The target is recombination protein NinB from Hyphomicrobiales.

Target sequence: MFFIIDSREKRQEAANFVARLPASPLYSIEIKPYKKNRSLAQNRTMWMWYNVLADHLGCEPDDVHDQMKVRVLGVERKIVAGQALILPRSTTDLDTTAMARFMEAIEALAAELEVKLPIPDDYRYAMEGGRAA

Starting minibinder sequence: MRRREILRRAVNVSIRYLESAAKSAPEQDLADVIEDMKQYLKQEAGDDARAVIERLEEFKREYLANPAARDELIQAILRYLREEDARLGQ

Predicted starting complex, target first:
Amino acid sequence: MFFIIDSREKRQEAANFVARLPASPLYSIEIKPYKKNRSLAQNRTMWMWYNVLADHLGCEPDDVHDQMKVRVLGVERKIVAGQALILPRSTTDLDTTAMARFMEAIEALAAELEVKLPIPDDYRYAMEGGRAA
Amino acid sequence: MRRREILRRAVNVSIRYLESAAKSAPEQDLADVIEDMKQYLKQEAGDDARAVIERLEEFKREYLANPAARDELIQAILRYLREEDARLGQ
Repeated sequence: MFFIIDSREKRQEAANFVARLPASPLYSIEIKPYKKNRSLAQNRTMWMWYNVLADHLGCEPDDVHDQMKVRVLGVERKIVAGQALILPRSTTDLDTTAMARFMEAIEALAAELEVKLPIPDDYRYAMEGGRAA
Repeated sequence: MRRREILRRAVNVSIRYLESAAKSAPEQDLADVIEDMKQYLKQEAGDDARAVIERLEEFKREYLANPAARDELIQAILRYLREEDARLGQ
């Protein structure tokens, strides 16, 4: 089980979980300072947002991804098997700061569409700078 | 929107999210993907999602006990959620 203790609610959830553990088998508990994995949280959250927006728009999450890449990063021409293709620029080279800006553009689209985006706890923690306990 | 329709929509998004994560982000830990689905379901459907959230927590425990069963568990979760979608559509 994994908890990020960043609120009174999360603290209570962790305490309740430990209190409900059976007497057998033997359990160990490890408590560590939380270190952010910002890039993984950003990528996972981005795809959750695409699925929410795609449901609203009646399309596929890949369609939203391509549209956001075109909108924010633009397009490039590539020669593939002798054919000129116009393709969205990739997000794979974005650093964490550039990715945060890209995700802000997704939030702006959601606001235009009046769509509420979910905010996973590890993403919220990463983007808000975390809290001291 | 009716409570049943809200839950069904949230289950549908969760199905597509799990499919998307398996295809486009295979490096992601299934435990984290399951937590995202649980948090989304709680946000959208509140107490109406309790049974689904509890079942997803059971799947997470199974994965943590046997990470090698990842692909099997993804299919089991998808099967469960698709059954819930069908039930909610009746």

All structures and effects on binding described here are computed, and none has been measured.

## Candidate 1: R16->L and E27->D

The binder mutations R16->L, in helix 1, and E27->D, in the following loop, are together predicted to be severely damaging. In the starting design, which serves as the first template, R16 hydrogen-bonds to the backbone of target C59, while E27 only grazes target L40 and N43. A leucine side chain cannot make that bond, but the candidate has no reliably modelled pose, and the pair alone cannot show which mutation is responsible.

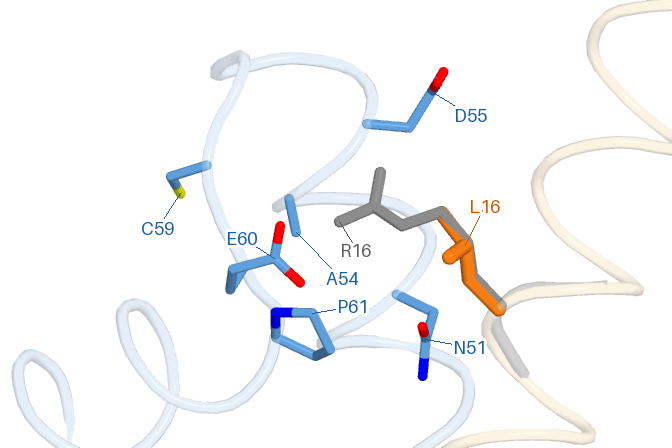
R16->L near target D55, C59 and E60, laid onto the template's pose, with the old side chain gray, the new one orange and target residues blue. Each close-up shows one of several predicted models, with close polar atoms joined by dashes; a bond that most other predictions lack is treated as absent in the text.

## Candidate 2: R16->A

With R16->A alone, computed binding goes down sharply. Alanine has neither the reach nor the polar end with which arginine meets the backbone of target C59, and no dependable complex emerges. Losing this arginine is thus enough for a large predicted loss, even with the loop unchanged.

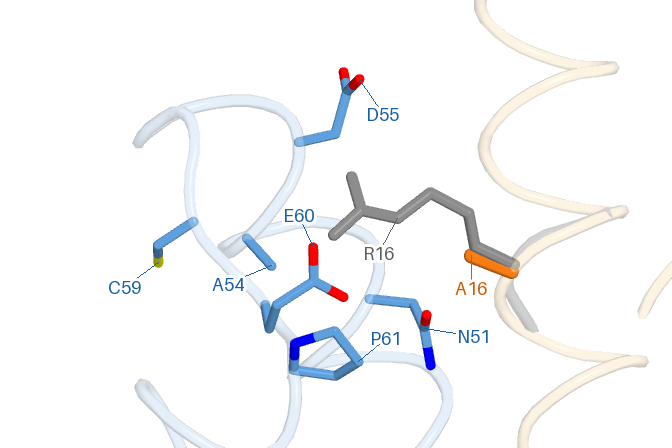
R16->A on the template's pose, beside target D55, C59 and E60.

## Candidate 3: K60->H

The helix 3 mutation K60->H is predicted to diminish binding. Binder K60 has no steady contact with the target, yet the histidine variant cannot be placed with confidence. The contacts do not explain this loss, and the template keeps its lysine.

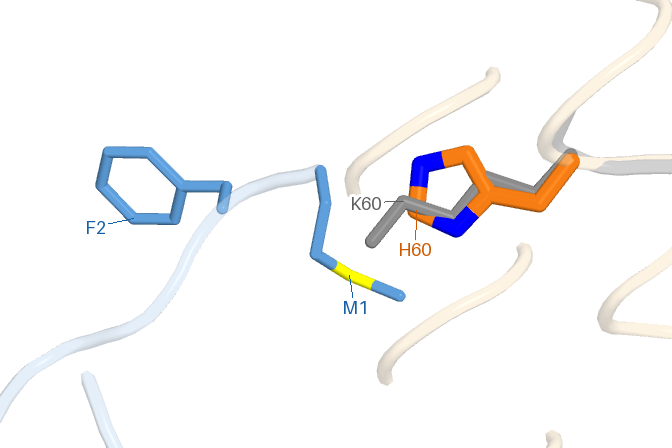
K60->H on the template's pose, with target M1 and F2.

## Candidate 4: R61->M

R61->M, also in helix 3, is predicted to be tolerated. Neither arginine nor methionine engages the target consistently, so the charge at this position probably matters little to the interface. With no clear gain, the mutation is not carried forward.

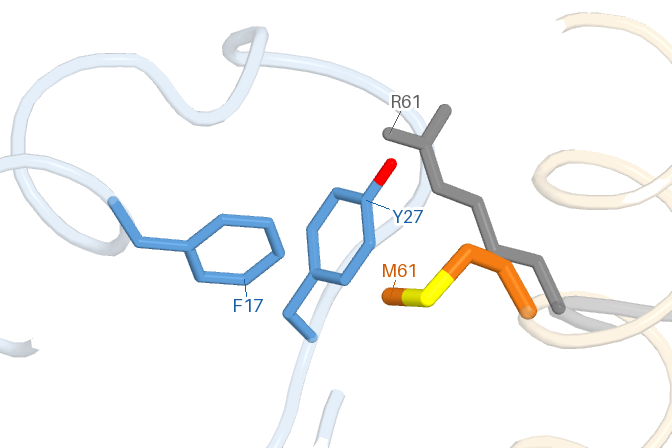
R61->M, shown with target F17 and Y27.

## Candidate 5: E57->M

Computed binding is essentially unchanged by E57->M. This helix 3 position has no lasting target contact as either an acidic or a hydrophobic residue. Elsewhere, binder D36 stops packing against target R44, at no evident net cost. The template stays as it is.

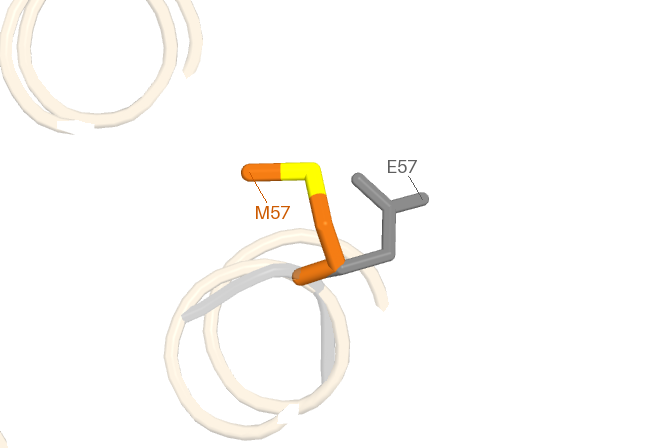
E57->M, with the earlier binder laid onto the new pose and no target residue close enough to draw.

## Candidate 6: R16->Q

The candidate carrying R16->Q is expected to be a much weaker binder. Glutamine can donate hydrogen bonds, as arginine does to the backbone of target C59, but it is shorter and uncharged, and no convincing pose results. Polarity alone appears insufficient at this helix 1 position.

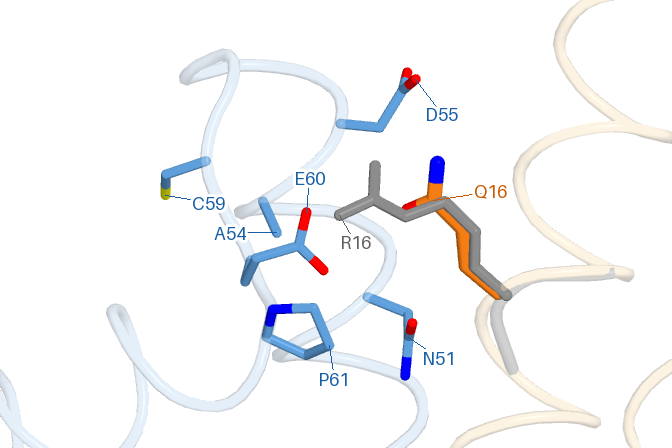
R16->Q on the template's pose, near target N51, C59 and E60.

## Candidate 7: R16->S

R16->S underperforms in silico by a wide margin. Serine's hydroxyl lies close to the binder helix and is unlikely to reach the target C59 backbone as arginine does. This remains an inference, since the bound arrangement is uncertain.

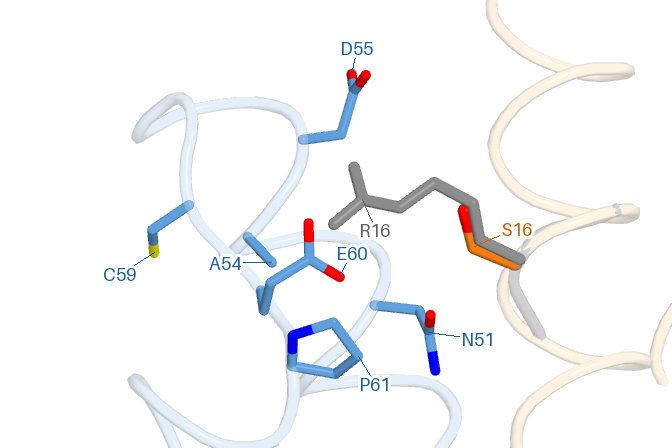
R16->S on the template's pose, with target D55, C59 and P61.

## Candidate 8: V13->R

In helix 1, V13->R is predicted to be highly damaging. Valine fits against N51, V52 and D55 on a target helix, whereas the arginine variant has no well-defined placement. Although target D55 could in principle pair with a positive charge, a site that suits compact valine may leave too little room for arginine. Binder R9 also already forms a salt bridge with that aspartate.

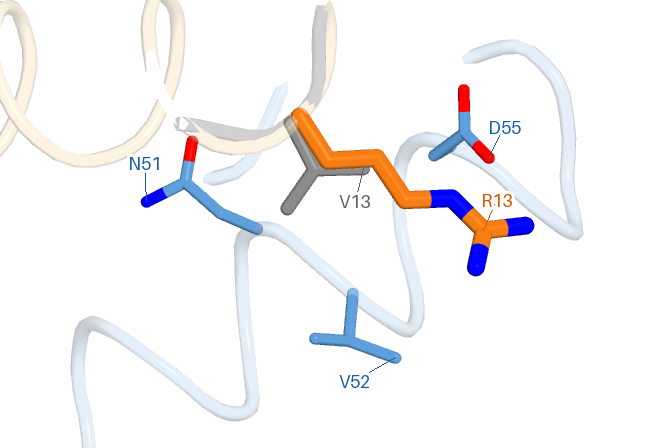
V13->R on the template's pose, facing target N51, V52 and D55.

## Candidate 9: S24->H

S24->H, at the end of helix 1, is predicted to boost binding greatly. Serine rests against target W47; histidine keeps that contact and adds a hydrogen bond to target D62. Its ring plausibly suits this site because it offers both a flat surface for the tryptophan and a donor for the carboxylate. The gain comes even though binder V13 loses contact with target V52. This candidate becomes the template.

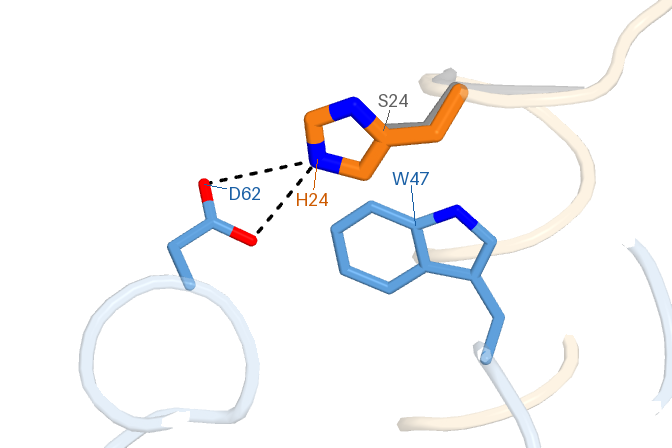
S24->H beside target W47 and D62, with the earlier binder laid onto the new pose.

## Candidate 10: H24->E and D32->G

When H24->E is combined with D32->G in helix 2, computed binding goes down steeply. In the template, H24 contacts target W47 and D62, while D32 packs against target R44 and forms a salt bridge with it. Glutamate would bring a negative charge toward D62, and glycine removes a partner of R44 and tends to loosen helices. Either could account for the lack of a trustworthy pose, and neither is kept.

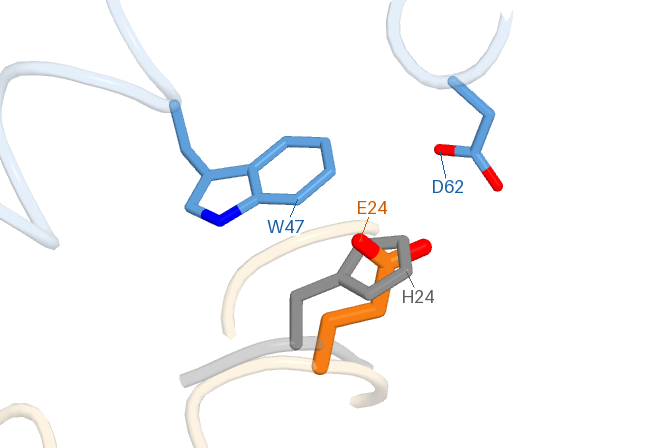
H24->E on the template's pose, with target W47 and D62.

## Candidate 11: E35->D and Q39->L

The helix 2 pair E35->D and Q39->L is predicted to be advantageous. Position 35 has no steady target contact before or after. At position 39, a hydrogen bond to the backbone of target D121 gives way to leucine packing along P118, I119 and P120, a nonpolar stretch of target loop.

Elsewhere, binder V13 regains target V52, and binder Q43 bonds to the backbone of target K116. Binder Q28 loses a hydrogen bond to target R44, while binder D36 leaves both target P120 and the like-charged D122. Leucine's packing is a plausible source of the gain, but the mutations are not tested separately. Both enter the template.

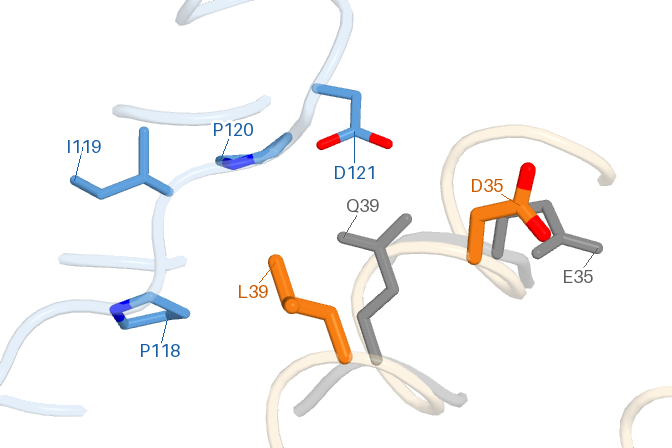
Q39->L and E35->D, with target P118, I119, P120 and D121.

## Candidate 12: L39->W

L39->W is predicted to diminish binding markedly. Tryptophan touches the same target residues as leucine, P118 through P120, so these contacts alone do not explain the loss. Its bulk may shift the whole binder: V13 and Y17 lose packing with target V52 and N51, respectively. New contacts from binder S20, Q28 and D36 to target W47, R44 and M48 evidently do not compensate, and leucine stays.

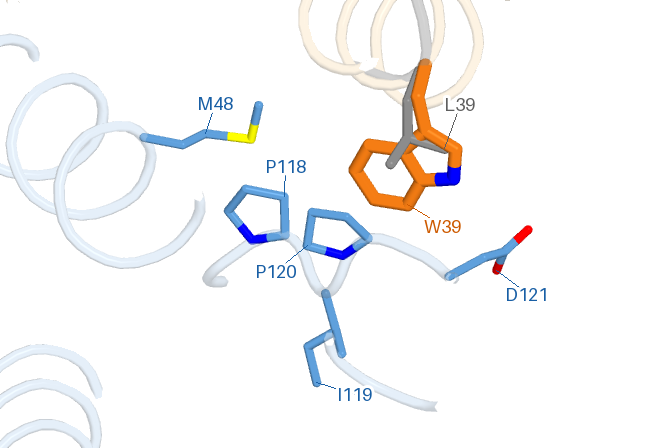
L39->W near target M48, P118 and P120, with the earlier binder laid onto the new pose.

## Candidate 13: R16->Y and L39->M

A candidate with both R16->Y and L39->M is expected to be a far weaker binder. In this template R16 only brushes target N51, D55 and C59, and tyrosine retains just a glancing contact with N51. Methionine meets target P118 and P120 but, unlike leucine, misses I119. Binder D36 gains packing with target M48 and P120, while binder V13 loses target V52 and binder Q43 loses its bond to target K116. The other substitutions at position 16 cast suspicion on tyrosine, though methionine may contribute.

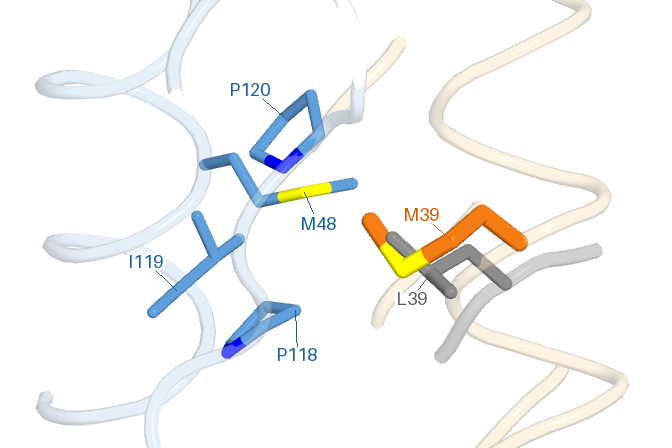
L39->M, with target M48, P118, I119 and P120.

## Candidate 14: A21->I

A21->I, in helix 1, outperforms the template in silico. Alanine makes no consistent target contact, whereas isoleucine reaches target R44. The larger hydrophobic side chain probably fills space beside the arginine's aliphatic stem, which offers a packing surface despite the charged tip. Binder E27 also gains a hydrogen bond to target N43. The mutation joins the template.

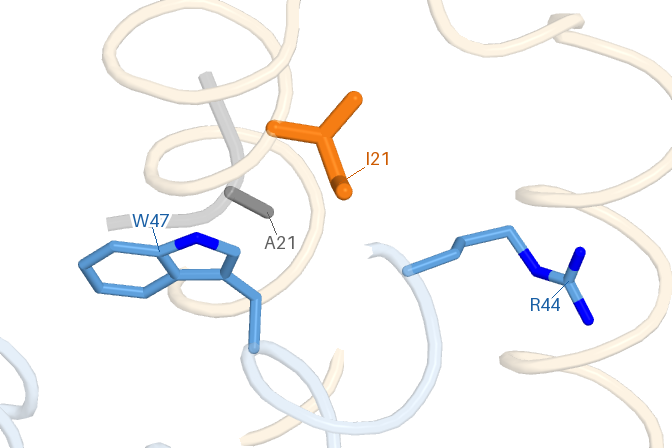
A21->I, shown with target R44 and W47.

## Candidate 15: Q43->M

Q43->M in helix 2 leaves computed binding about level. Glutamine lies against target K116 and P118 and hydrogen-bonds to the K116 backbone. Methionine gives up the bond but extends the packing to target L117. The two effects seem to offset each other, and the template retains glutamine.

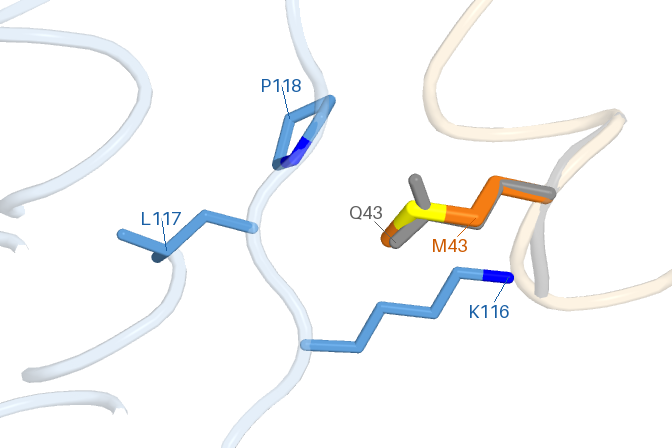
Q43->M alongside target K116, L117 and P118.

## Candidate 16: H24->R

The mutation H24->R is predicted to be tolerated, without a clear advantage. Arginine still lies against target W47 and replaces histidine's hydrogen bond to target D62 with a salt bridge. Binder K23, however, loses its own salt bridge to D62, so the aspartate may simply be exchanging partners. Histidine remains in the template.

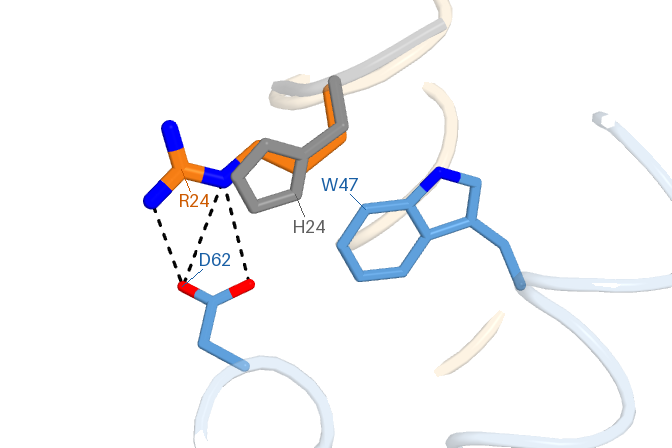
H24->R next to target W47 and D62.

## Candidate 17: R16->E

The charge reversal R16->E is predicted to be severely damaging. In the current template, R16 forms a salt bridge with target E60. Glutamate would set one acid against another, and the candidate adopts no reliable pose. Repulsion is unlikely to be the whole explanation, because neutral replacements also fare badly; all of them lack arginine's combination of reach and positive charge.

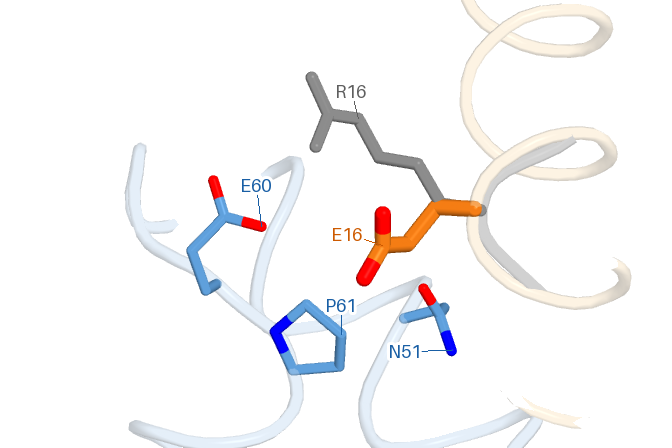
R16->E on the template's pose, with target N51, E60 and P61.

## Candidate 18: A25->S

A25->S, in the loop after helix 1, makes little difference to computed binding. Alanine lightly touches target N43 and W47, and serine's hydroxyl forms a hydrogen bond to N43. Binder E27 meanwhile loses its bond to N43 and settles against target L40. One bond appears to replace another, and the mutation is not adopted.

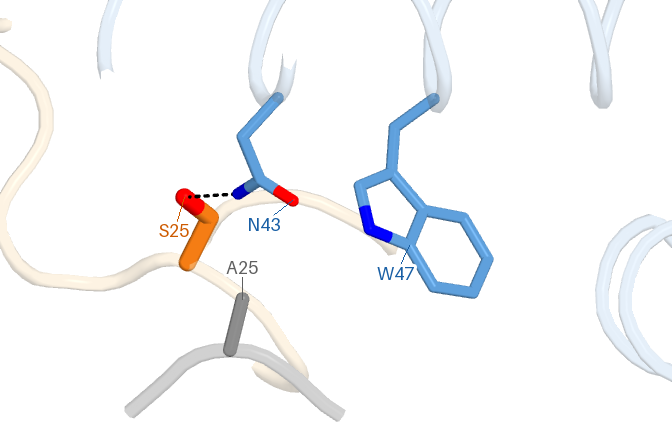
A25->S, with target N43 and W47.

## Candidate 19: V13->N

With V13->N, computed binding goes down. Asparagine contacts target D55 and hydrogen-bonds to it, but gives up valine's packing with N51 and V52. Binder Y40 also loses target M48 and P118, although binder D36 picks up M48. The new polar bond seems a poor exchange for this packing. Together with the arginine variant, this suggests a preference for a compact nonpolar residue, and valine is kept.

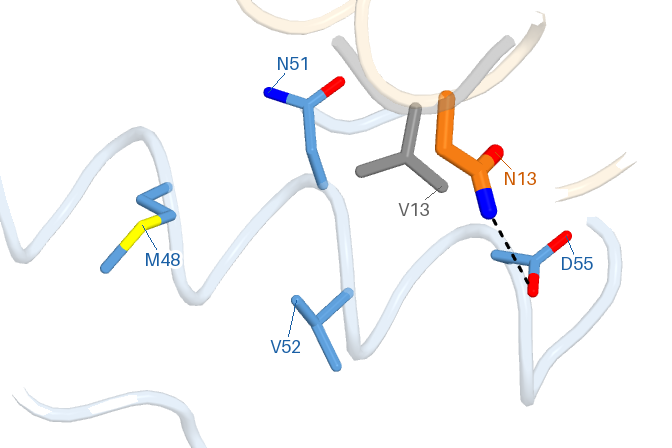
V13->N among target M48, N51, V52 and D55.

## The final design and what the predictions favor

The best design overall is candidate 14, which carries A21->I, S24->H, E35->D and Q39->L. It is expected to be a much stronger binder than the starting design, and its interface is modelled with confidence.

Final sequence: MRRREILRRAVNVSIRYLESIAKHAPEQDLADVIDDMKLYLKQEAGDDARAVIERLEEFKREYLANPAARDELIQAILRYLREEDARLGQ

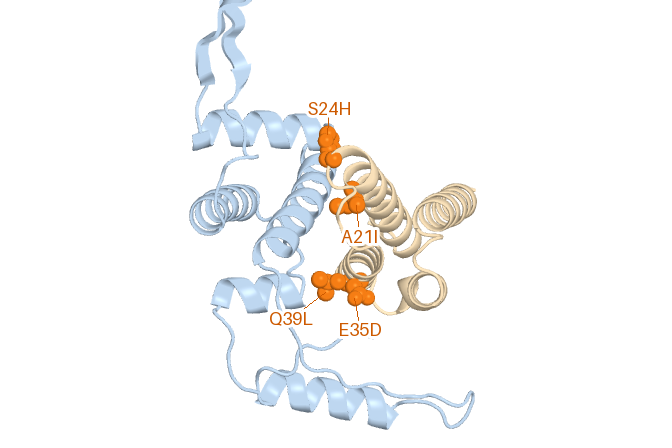
The whole final complex, with the target pale blue, the binder pale orange and side chains that differ from the start as orange spheres.

The predictions favor a binder that covers NinB's nonpolar surface with two helices and meets nearby acidic residues with positive charges or hydrogen-bond donors. On helix 1, they favor compact, nonpolar valine at position 13, against target N51, V52 and D55, and arginine at 16, near target C59 and E60. Position 21 benefits from isoleucine reaching target R44. Position 24 suits histidine or arginine, each able to lie against target W47 while bonding to D62.

On helix 2, leucine at 39, introduced together with aspartate at 35, fits the target loop from P118 to P120, and position 43 accepts glutamine or methionine. Binder Y17 and Y40 between them cover target W47, M48, V52 and P118, while binder R9, K23 and D36 form salt bridges with target D55, D62 and R44, respectively. These positions are never varied, so their importance is inferred from contacts alone.

The predictions disfavor replacing binder R16, placing arginine or asparagine at 13, enlarging 39 to tryptophan, and combining glutamate at 24 with glycine at 32. Helix 3 yields no gain among the mutations tried, and histidine at 60 is predicted to be damaging. A new polar contact appears to offer little when it displaces an existing one or costs nonpolar packing.